# Mutations in a Minibinder for an Acidobacteriota Acyl Carrier Protein

The target is acyl carrier protein from Acidobacteriota.

Target sequence: MPPSILDQVRLIASDVFAYQADRIDTTSSPQTIESWDSVQHLNLVLALEDRFQVQLSPEDIERMQTIGDIANLLATKLKTISG

Starting binder sequence: SEEEEARREAILRLRLRQLDLLARQLKWFIENGEGYERQIRAIMFEVRELIAVAEEEEEEDEDESEEERALRRRLLEYARRLLEEARAALAAAQ

The two are predicted to dock like this:
Amino acid sequence: MPPSILDQVRLIASDVFAYQADRIDTTSSPQTIESWDSVQHLNLVLALEDRFQVQLSPEDIERMQTIGDIANLLATKLKTISG
Amino acid sequence: SEEEEARREAILRLRLRQLDLLARQLKWFIENGEGYERQIRAIMFEVRELIAVAEEEEEEDEDESEEERALRRRLLEYARRLLEEARAALAAAQ
């Protein structure tokens, strides 16, 4: 069963922030994840670009306020045909 | 130790990738004209923070390897150049 975009984002964020994946949901944000500061935000963008093979624009990056926002943004940029 | 040294080098390489991302964003903001001064200043803040951390590490790192020194030097050169580009863009917009 292929992992959802959301599940993949949760695992990447878990790795970048050193935060348990099962505590990350669509409402998770810099306000709920202590380690999600500006530096780690840059690291998250880099990891997402690498994993999903996309380039995130400055406008995209500004819209990345929650894990849910990120998952929705990536879904828009990608077709979910295969894994 | 070799493990600690490799970890410090990996961190420096990550910071260089962060600078590449900031450079892409800066280039986009500059190319897309007026109205992005706030975003350019935010990039400058992040770049200055990277410089400050690197300069502090340079002063405090007793066990710096040759590779670590080279990466830090490259980081500082790149960051300072990016900062000058951002300053020039803001001056031209005034």

Stronger or weaker binding is judged here from the interfaces of predicted structures; both structures and outcomes are computed, not measured.

## Trp28→Lys

Problem: In helix 1 of the binder, Trp28 lies against the target's Pro58 and Glu59. The mutation Trp28→Lys swaps a broad aromatic ring for a flexible, positively charged chain. Could attraction to Glu59 make up for the lost ring?

Solution: The variant is strongly disfavored by the calculation, and the working design stays as it was. The model gives no reliable placement for Lys28, so its contacts cannot be read. A likely reason is the loss of aromatic surface against Pro58.

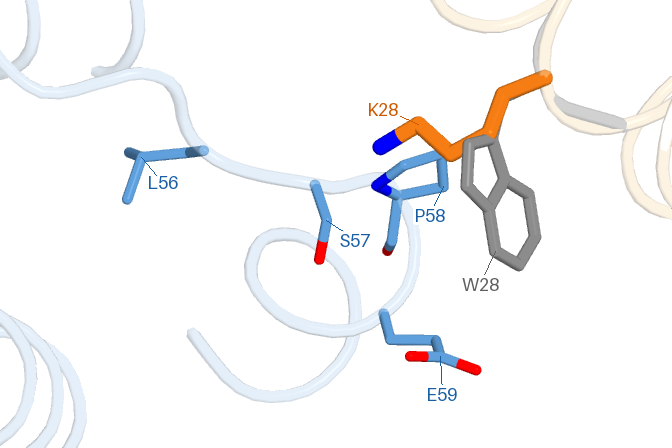
Trp28→Lys near target residues Leu56, Ser57, Pro58 and Glu59, laid onto the earlier design's pose, with the old side chain gray, the new one orange and the target blue. The close-ups each come from a single predicted structure, whose polar contacts are dashed; the text follows the consensus of the predictions, so the two can differ.

## Leu14→Ala

Problem: Leu14, also in helix 1, rests against the target's Asn43. Leu14→Ala keeps the residue nonpolar but trims it to a single methyl group. Does the interface need the longer side chain?

Solution: Predicted binding is far weaker, so Leu14 is kept. The variant's pose is too uncertain to show what Ala14 touches. Probably the shortened side chain offers too little to Asn43.

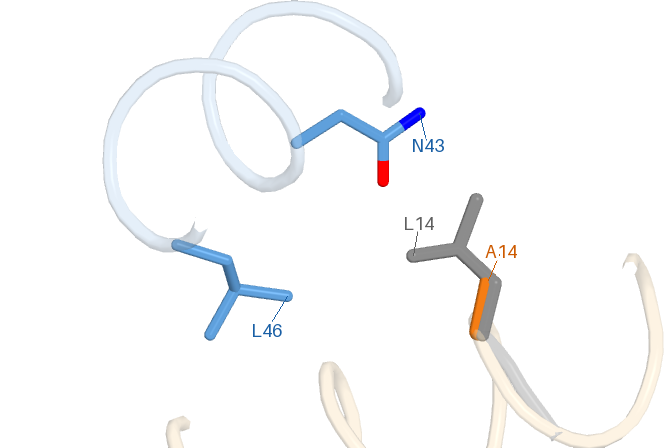
Leu14→Ala near target residues Asn43 and Leu46, laid onto the earlier design's pose.

## Leu21→Met

Problem: Leu21 of helix 1 sits among three target side chains, Leu42, Val45 and Leu46. Leu21→Met exchanges a branched nonpolar residue for a straighter, more flexible one. Are the two interchangeable here?

Solution: The calculation disfavors this variant by a large margin, and Leu21 remains. No dependable pose emerges for Met21. Both residues are nonpolar, so the contacts leave the size of the drop unexplained.

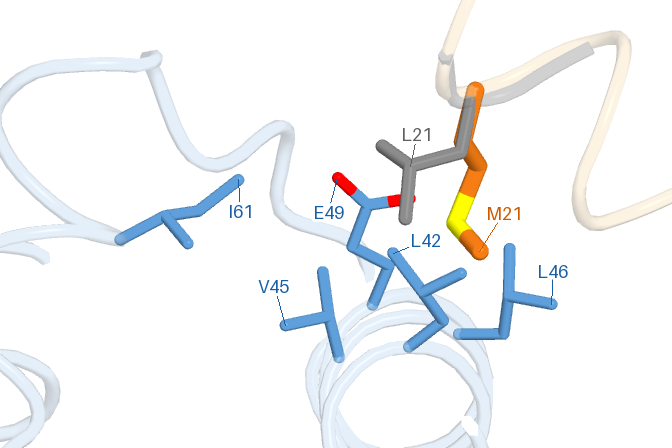
Leu21→Met near target residues Leu42, Val45, Leu46, Glu49 and Ile61, laid onto the earlier design's pose.

## Gln18→Val / Gln25→Met / Asn32→Arg

Problem: Three helix 1 residues change together. Gln18 touches the target's Leu42 and hydrogen-bonds to Asn43; Gln25 lies against Pro58 and Ile61; Asn32 has no steady target contact. What happens when the first two become nonpolar and the third gains a positive charge?

Solution: The variant is favored, and all three mutations enter the working design. Val18 keeps Leu42 but gives up the Asn43 hydrogen bond, Met25 keeps both its partners, and Arg32 makes only slight contact with Glu59. Nonpolar side chains plausibly suit Leu42, Pro58 and Ile61 better, though the mutations' separate shares are unknown.

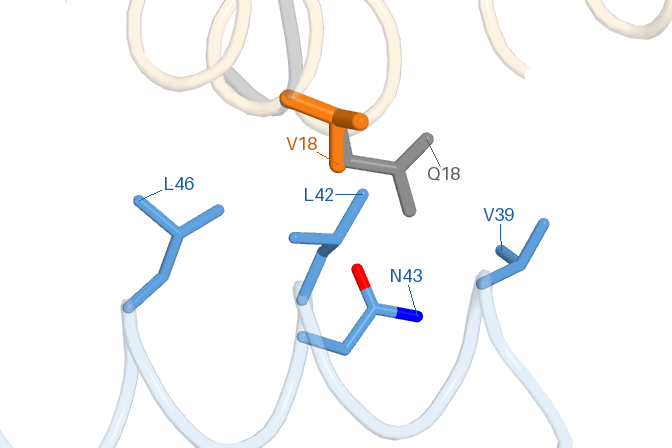
Gln18→Val near target residues Val39, Leu42, Asn43 and Leu46.

## Arg17→Tyr / Leu21→Phe / Trp28→Asp

Problem: Arg17 in helix 1 contacts the target's Leu46 and forms a salt bridge with Asp50. This variant makes it Tyr, while Leu21, set against Leu42, Val45 and Leu46, becomes Phe, and Trp28, against Pro58 and Glu59, becomes Asp. Can the helix absorb all three?

Solution: Predicted affinity is much lower, and none of the mutations is kept. The new side chains have no trustworthy positions. Asp28 would bring negative charge toward Glu59, a plausible contributor, but the three effects cannot be separated.

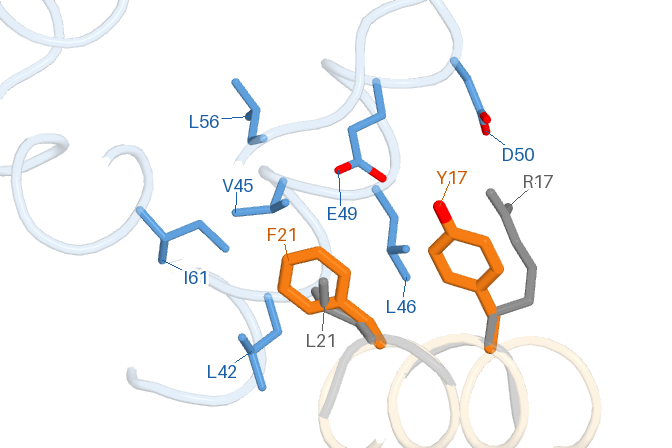
Leu21→Phe and Arg17→Tyr near target residues Leu42, Val45, Leu46, Glu49, Asp50, Leu56 and Ile61, laid onto the earlier design's pose.

## Val18→Gln / Ser65→Asp

Problem: Val18 now rests on the target's Leu42. Val18→Gln restores the original residue, and Ser65→Asp alters a binder loop with no steady target contact. Is a polar residue at 18 an asset after all?

Solution: Predicted binding is weaker, and Val18 and Ser65 stay. Gln18 regains its hydrogen bond to Asn43 but loses Leu42, while Asp65 still touches nothing steadily. This hints that nonpolar contact with Leu42 is worth more than the hydrogen bond, although Ser65→Asp also changed.

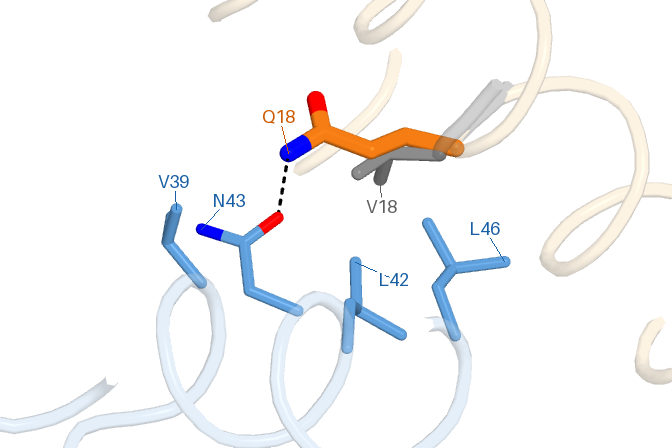
Val18→Gln near target residues Val39, Leu42, Asn43 and Leu46.

## Arg17→Trp / Arg24→Ile / Glu46→Lys

Problem: Arg17 pairs with the target's Asp50 and touches Leu46. Arg24, also in helix 1, forms a salt bridge with Glu49, touches Gln55 and hydrogen-bonds to the backbone of Leu56. In helix 2, Glu46 hydrogen-bonds to Ser38. What if they become Trp, Ile and Lys?

Solution: The calculation comes down heavily against the variant, and the working design is unchanged. The pose is too unsure to reveal new contacts. Removing two positive charges that face Glu49 and Asp50 is a likely cost, but no single mutation can be blamed.

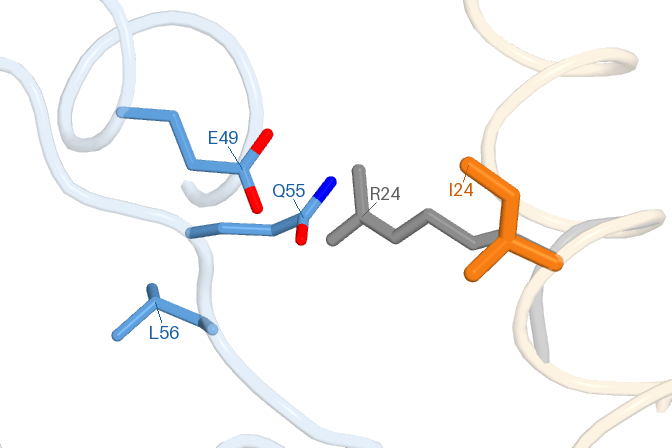
Arg24→Ile near target residues Glu49, Gln55 and Leu56, laid onto the earlier design's pose.

## Trp28→Ala / Arg32→Gln

Problem: Trp28 lies against the target's Pro58 and Glu59, and nearby Arg32 grazes Glu59. Here they become Ala and Gln. How much of the ring is needed if a small nonpolar residue takes its place?

Solution: This variant is strongly disfavored, so Trp28 and Arg32 stay. Ala28 still meets Pro58 but no longer Glu59, and Gln32 has no steady contact. The lost bulk at 28 is the likelier cause, since Arg32 had little contact to lose.

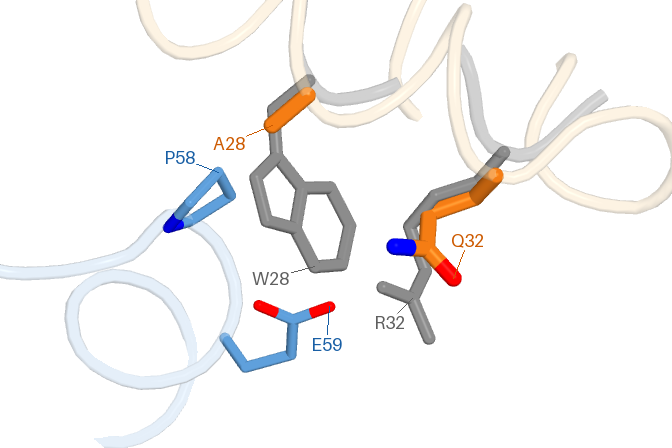
Trp28→Ala and Arg32→Gln near target residues Pro58 and Glu59.

## Glu46→Asp / Ala93→Gln

Problem: Glu46 in helix 2 hydrogen-bonds to the target's Ser38. Glu46→Asp shortens the side chain and keeps its negative charge; Ala93→Gln changes helix 3, away from any steady target contact. Does either matter?

Solution: Predicted affinity is higher, and both mutations are carried forward. Asp46 keeps the hydrogen bond to Ser38, and Gln93 touches nothing steadily. With the listed contacts the same, they do not explain the gain or show which mutation supplies it.

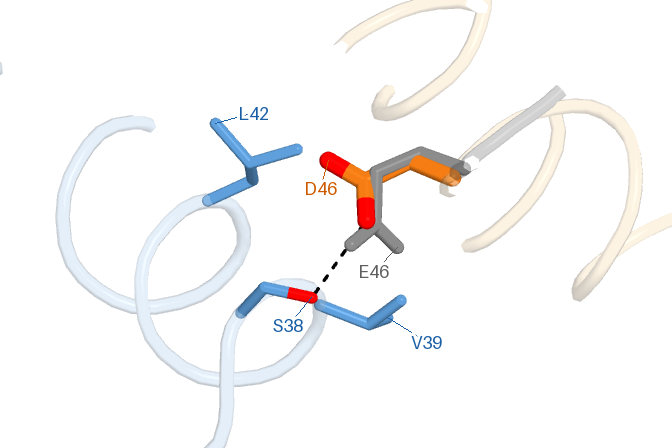
Glu46→Asp near target residues Ser38, Val39 and Leu42.

## Arg17→His / Gln39→Glu

Problem: Arg17 touches the target's Leu46 and pairs with Asp50, while Gln39 in helix 2 hydrogen-bonds to Glu62. The variant places His at 17 and Glu at 39. Will these partners accept the substitutes?

Solution: Predicted binding is far weaker, and Arg17 and Gln39 are retained. His17 only skims Leu46 and loses the salt bridge; Glu39 sits near Glu62, a like charge. Both changes look electrostatically unfavorable, but their costs are not separated.

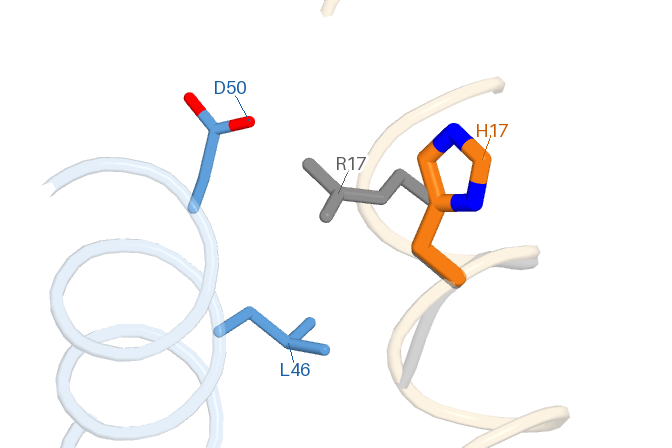
Arg17→His near target residues Leu46 and Asp50.

## Asp46→Leu

Problem: Asp46 hydrogen-bonds to the target's Ser38. Asp46→Leu, made alone, replaces a charged side chain with a nonpolar one. Can nonpolar contact stand in for the hydrogen bond?

Solution: The calculation strongly disfavors the variant, and Asp46 is kept. Leu46 does rest against Ser38, but it cannot hydrogen-bond through its side chain, which probably suits a polar partner poorly.

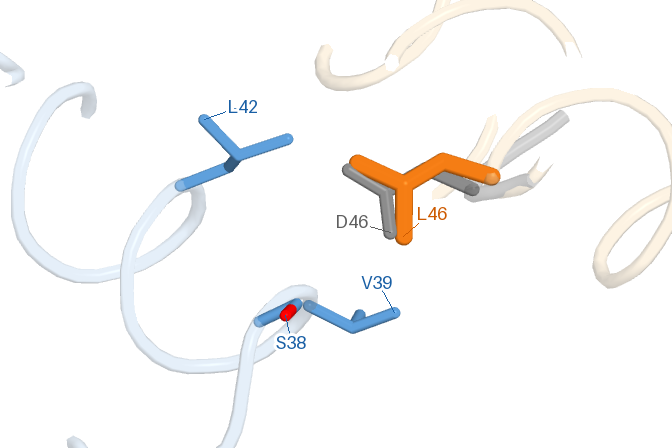
Asp46→Leu near target residues Ser38, Val39 and Leu42.

## Leu21→Phe / Arg24→Met

Problem: Leu21 lies among the target's Leu42, Val45 and Leu46; Arg24 engages Glu49, Gln55 and the backbone of Leu56. They become Phe and Met. Is there room for a ring, and is the charge dispensable?

Solution: Predicted affinity falls sharply, and neither mutation is adopted. The model settles on no dependable pose. Met24 cannot form a salt bridge with Glu49, a probable part of the loss, while the role of Phe21 stays unresolved.

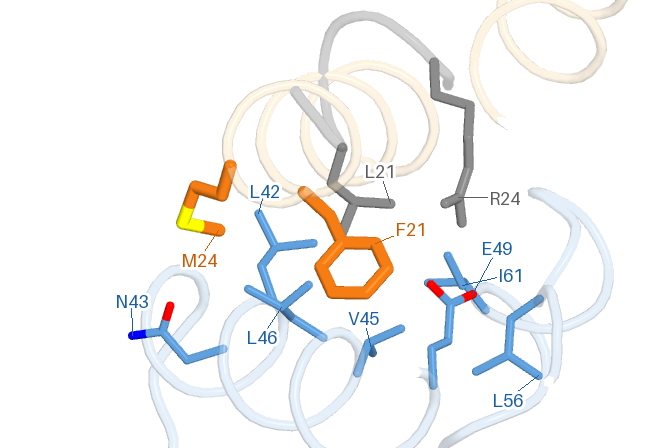
Leu21→Phe and Arg24→Met near target residues Leu42, Asn43, Val45, Leu46, Glu49, Leu56 and Ile61.

## Leu14→Met / Arg17→Asp / Val18→Phe

Problem: Leu14 now only brushes the target's Asn43 and Leu46, Arg17 contacts Leu46 and Asp50, and Val18 covers Leu42. The variant installs Met, Asp and Phe. Do larger nonpolar residues offset a reversed charge?

Solution: The variant is disfavored by a wide margin, leaving the working design intact. Its contacts cannot be read with confidence. Asp17 would set negative charge toward Asp50, a likely penalty, though the other mutations may contribute.

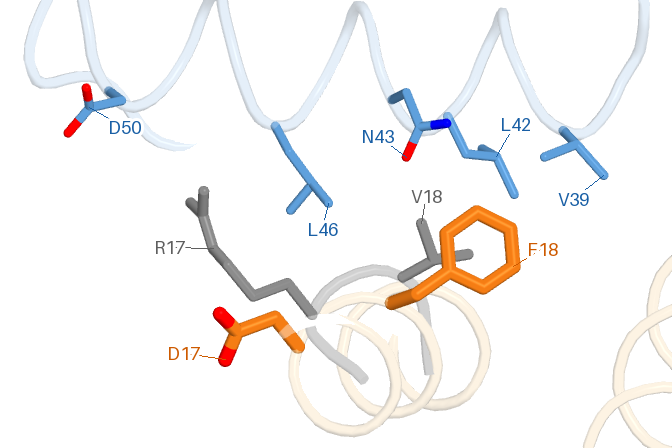
Val18→Phe and Arg17→Asp near target residues Val39, Leu42, Asn43, Leu46 and Asp50.

## Leu14→Gln

Problem: Leu14 has only slight contact with the target's Asn43 and Leu46. Leu14→Gln, made alone, keeps a fair length but adds a polar end. Is polarity useful at this spot?

Solution: The calculation favors the variant, and Gln14 joins the working design. It hydrogen-bonds to Asn43, a polar match that Leu could not provide and the likely source of the gain.

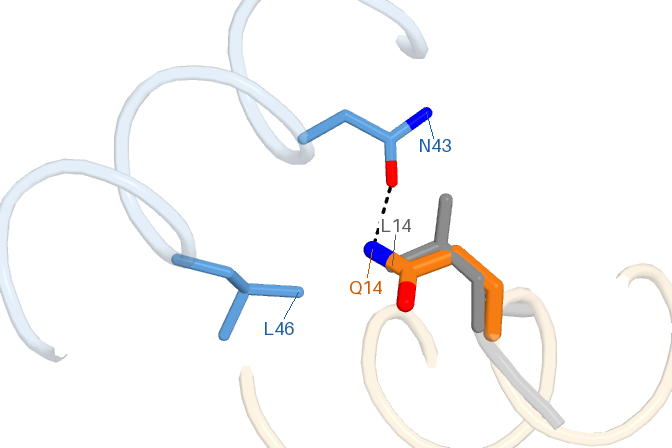
Leu14→Gln near target residues Asn43 and Leu46.

## Arg24→Thr / Asp46→Ser

Problem: Arg24 holds the target's Glu49, Gln55 and Leu56 backbone; Asp46 hydrogen-bonds to Ser38. Thr and Ser are smaller and uncharged. Can they do the same work?

Solution: Predicted binding is weaker, and both original residues stay. Ser46 keeps the Ser38 hydrogen bond, but Thr24 has no steady contact. Elsewhere, Gln39 gains contact with Glu62 and Leu50 with Val39. Losing the charged partner of Glu49 probably outweighs these gains.

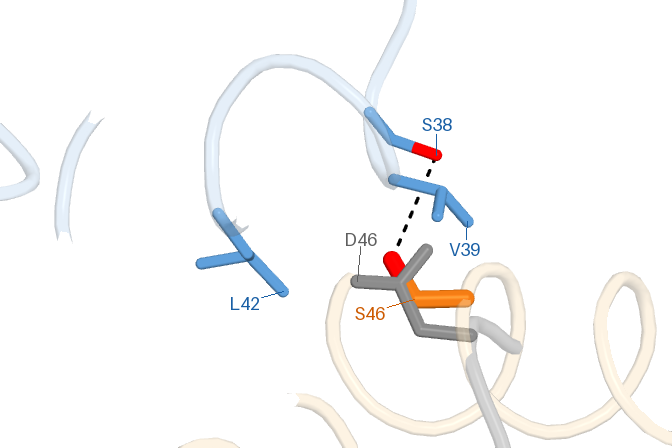
Asp46→Ser near target residues Ser38, Val39 and Leu42.

## Asp46→Leu / Leu50→Val / Glu56→Arg

Problem: Asp46→Leu returns with two other helix 2 mutations, Leu50→Val and Glu56→Arg. Asp46 bonds to the target's Ser38; Leu50 and Glu56 have no steady target contact. Do the companions change the verdict on Leu46?

Solution: The variant is disfavored, and the working design does not change. Leu46 lightly meets Ser38, Val39 and Leu42, while Val50 and Arg56 touch nothing steadily. The lost hydrogen bond again offers a plausible reason.

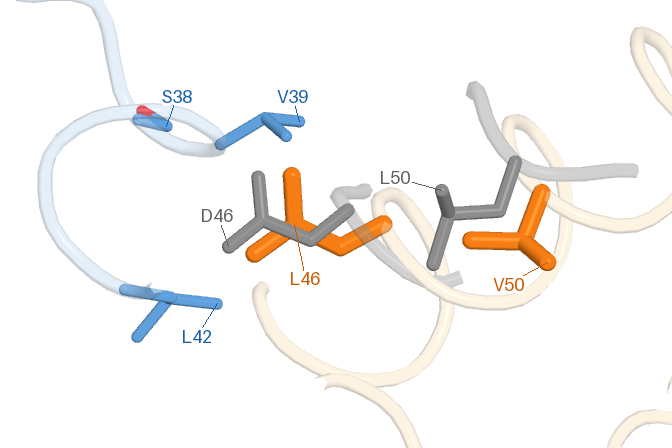
Asp46→Leu and Leu50→Val near target residues Ser38, Val39 and Leu42.

## Arg24→Lys / Arg32→Gln

Problem: Arg24→Lys preserves positive charge at the residue engaging the target's Glu49, Gln55 and Leu56 backbone. Arg32→Gln removes the charge that grazes Glu59. Is charge alone enough at 24?

Solution: Predicted affinity is lower, and both arginines remain. Lys24 only skims Pro58, and Gln32 has no steady contact. Leu21 gains Ile61 and Asp46 gains Val39, but Phe29 trades Pro58 for Glu62 and Gln39 loses its hydrogen bond to Glu62. Lys24's loss of all three Arg24 partners is the likeliest cause.

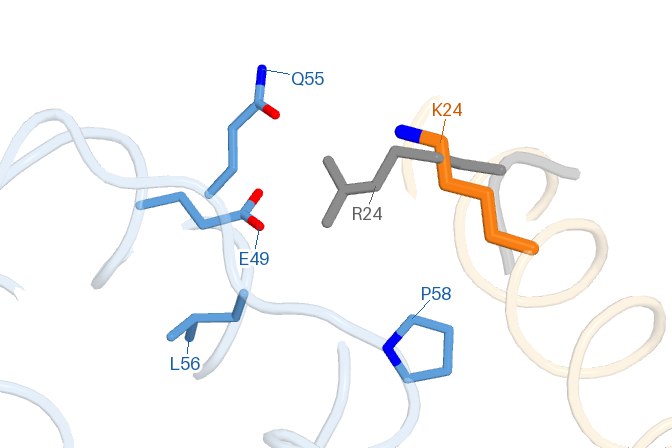
Arg24→Lys near target residues Glu49, Gln55, Leu56 and Pro58.

## The Final Design

The best design overall is the working design that gained Gln14. It also carries Val18, Met25, Arg32, Asp46 and Gln93, and its predicted binding is far stronger than the starting design's.

Final binder sequence: SEEEEARREAILRQRLRVLDLLARMLKWFIERGEGYERQIRAIMFDVRELIAVAEEEEEEDEDESEEERALRRRLLEYARRLLEEARAALAAQQ

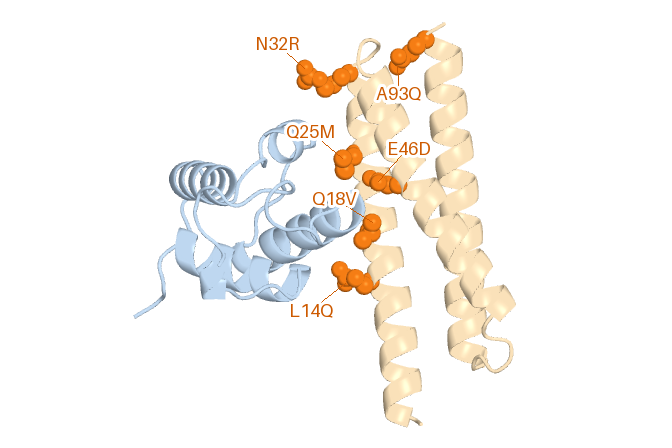
The whole final complex, with the target pale blue, the binder pale orange and the side chains that differ from the start as orange spheres.

## What This Target Wants from a Binder

The predictions favor a helix 1 that combines nonpolar contact with well-placed charge. Position 28 wants the broad ring of Trp against Pro58 and Glu59; Lys, Ala and Asp all fare much worse, the last two alongside other mutations. Position 21 wants Leu among Leu42, Val45 and Leu46: Met fails alone, Phe only in combinations. Val18 and Met25 suit nonpolar neighbors, though neither was isolated.

Arg appears best at 17, facing Asp50, and at 24, facing Glu49. Every replacement there loses, but always in company. Lys24 suggests that charge without Arg's contacts falls short.

Polar side chains suit the edges. Gln14 meets Asn43, where Ala is a poor choice. Position 46 should be able to hydrogen-bond to Ser38, as Asp does; Leu is disfavored even alone. At 39, Gln pairs with Glu62, and a negative charge there is best avoided, though Glu was tried only with His17. The value of Arg32 and Gln93 remains unsettled.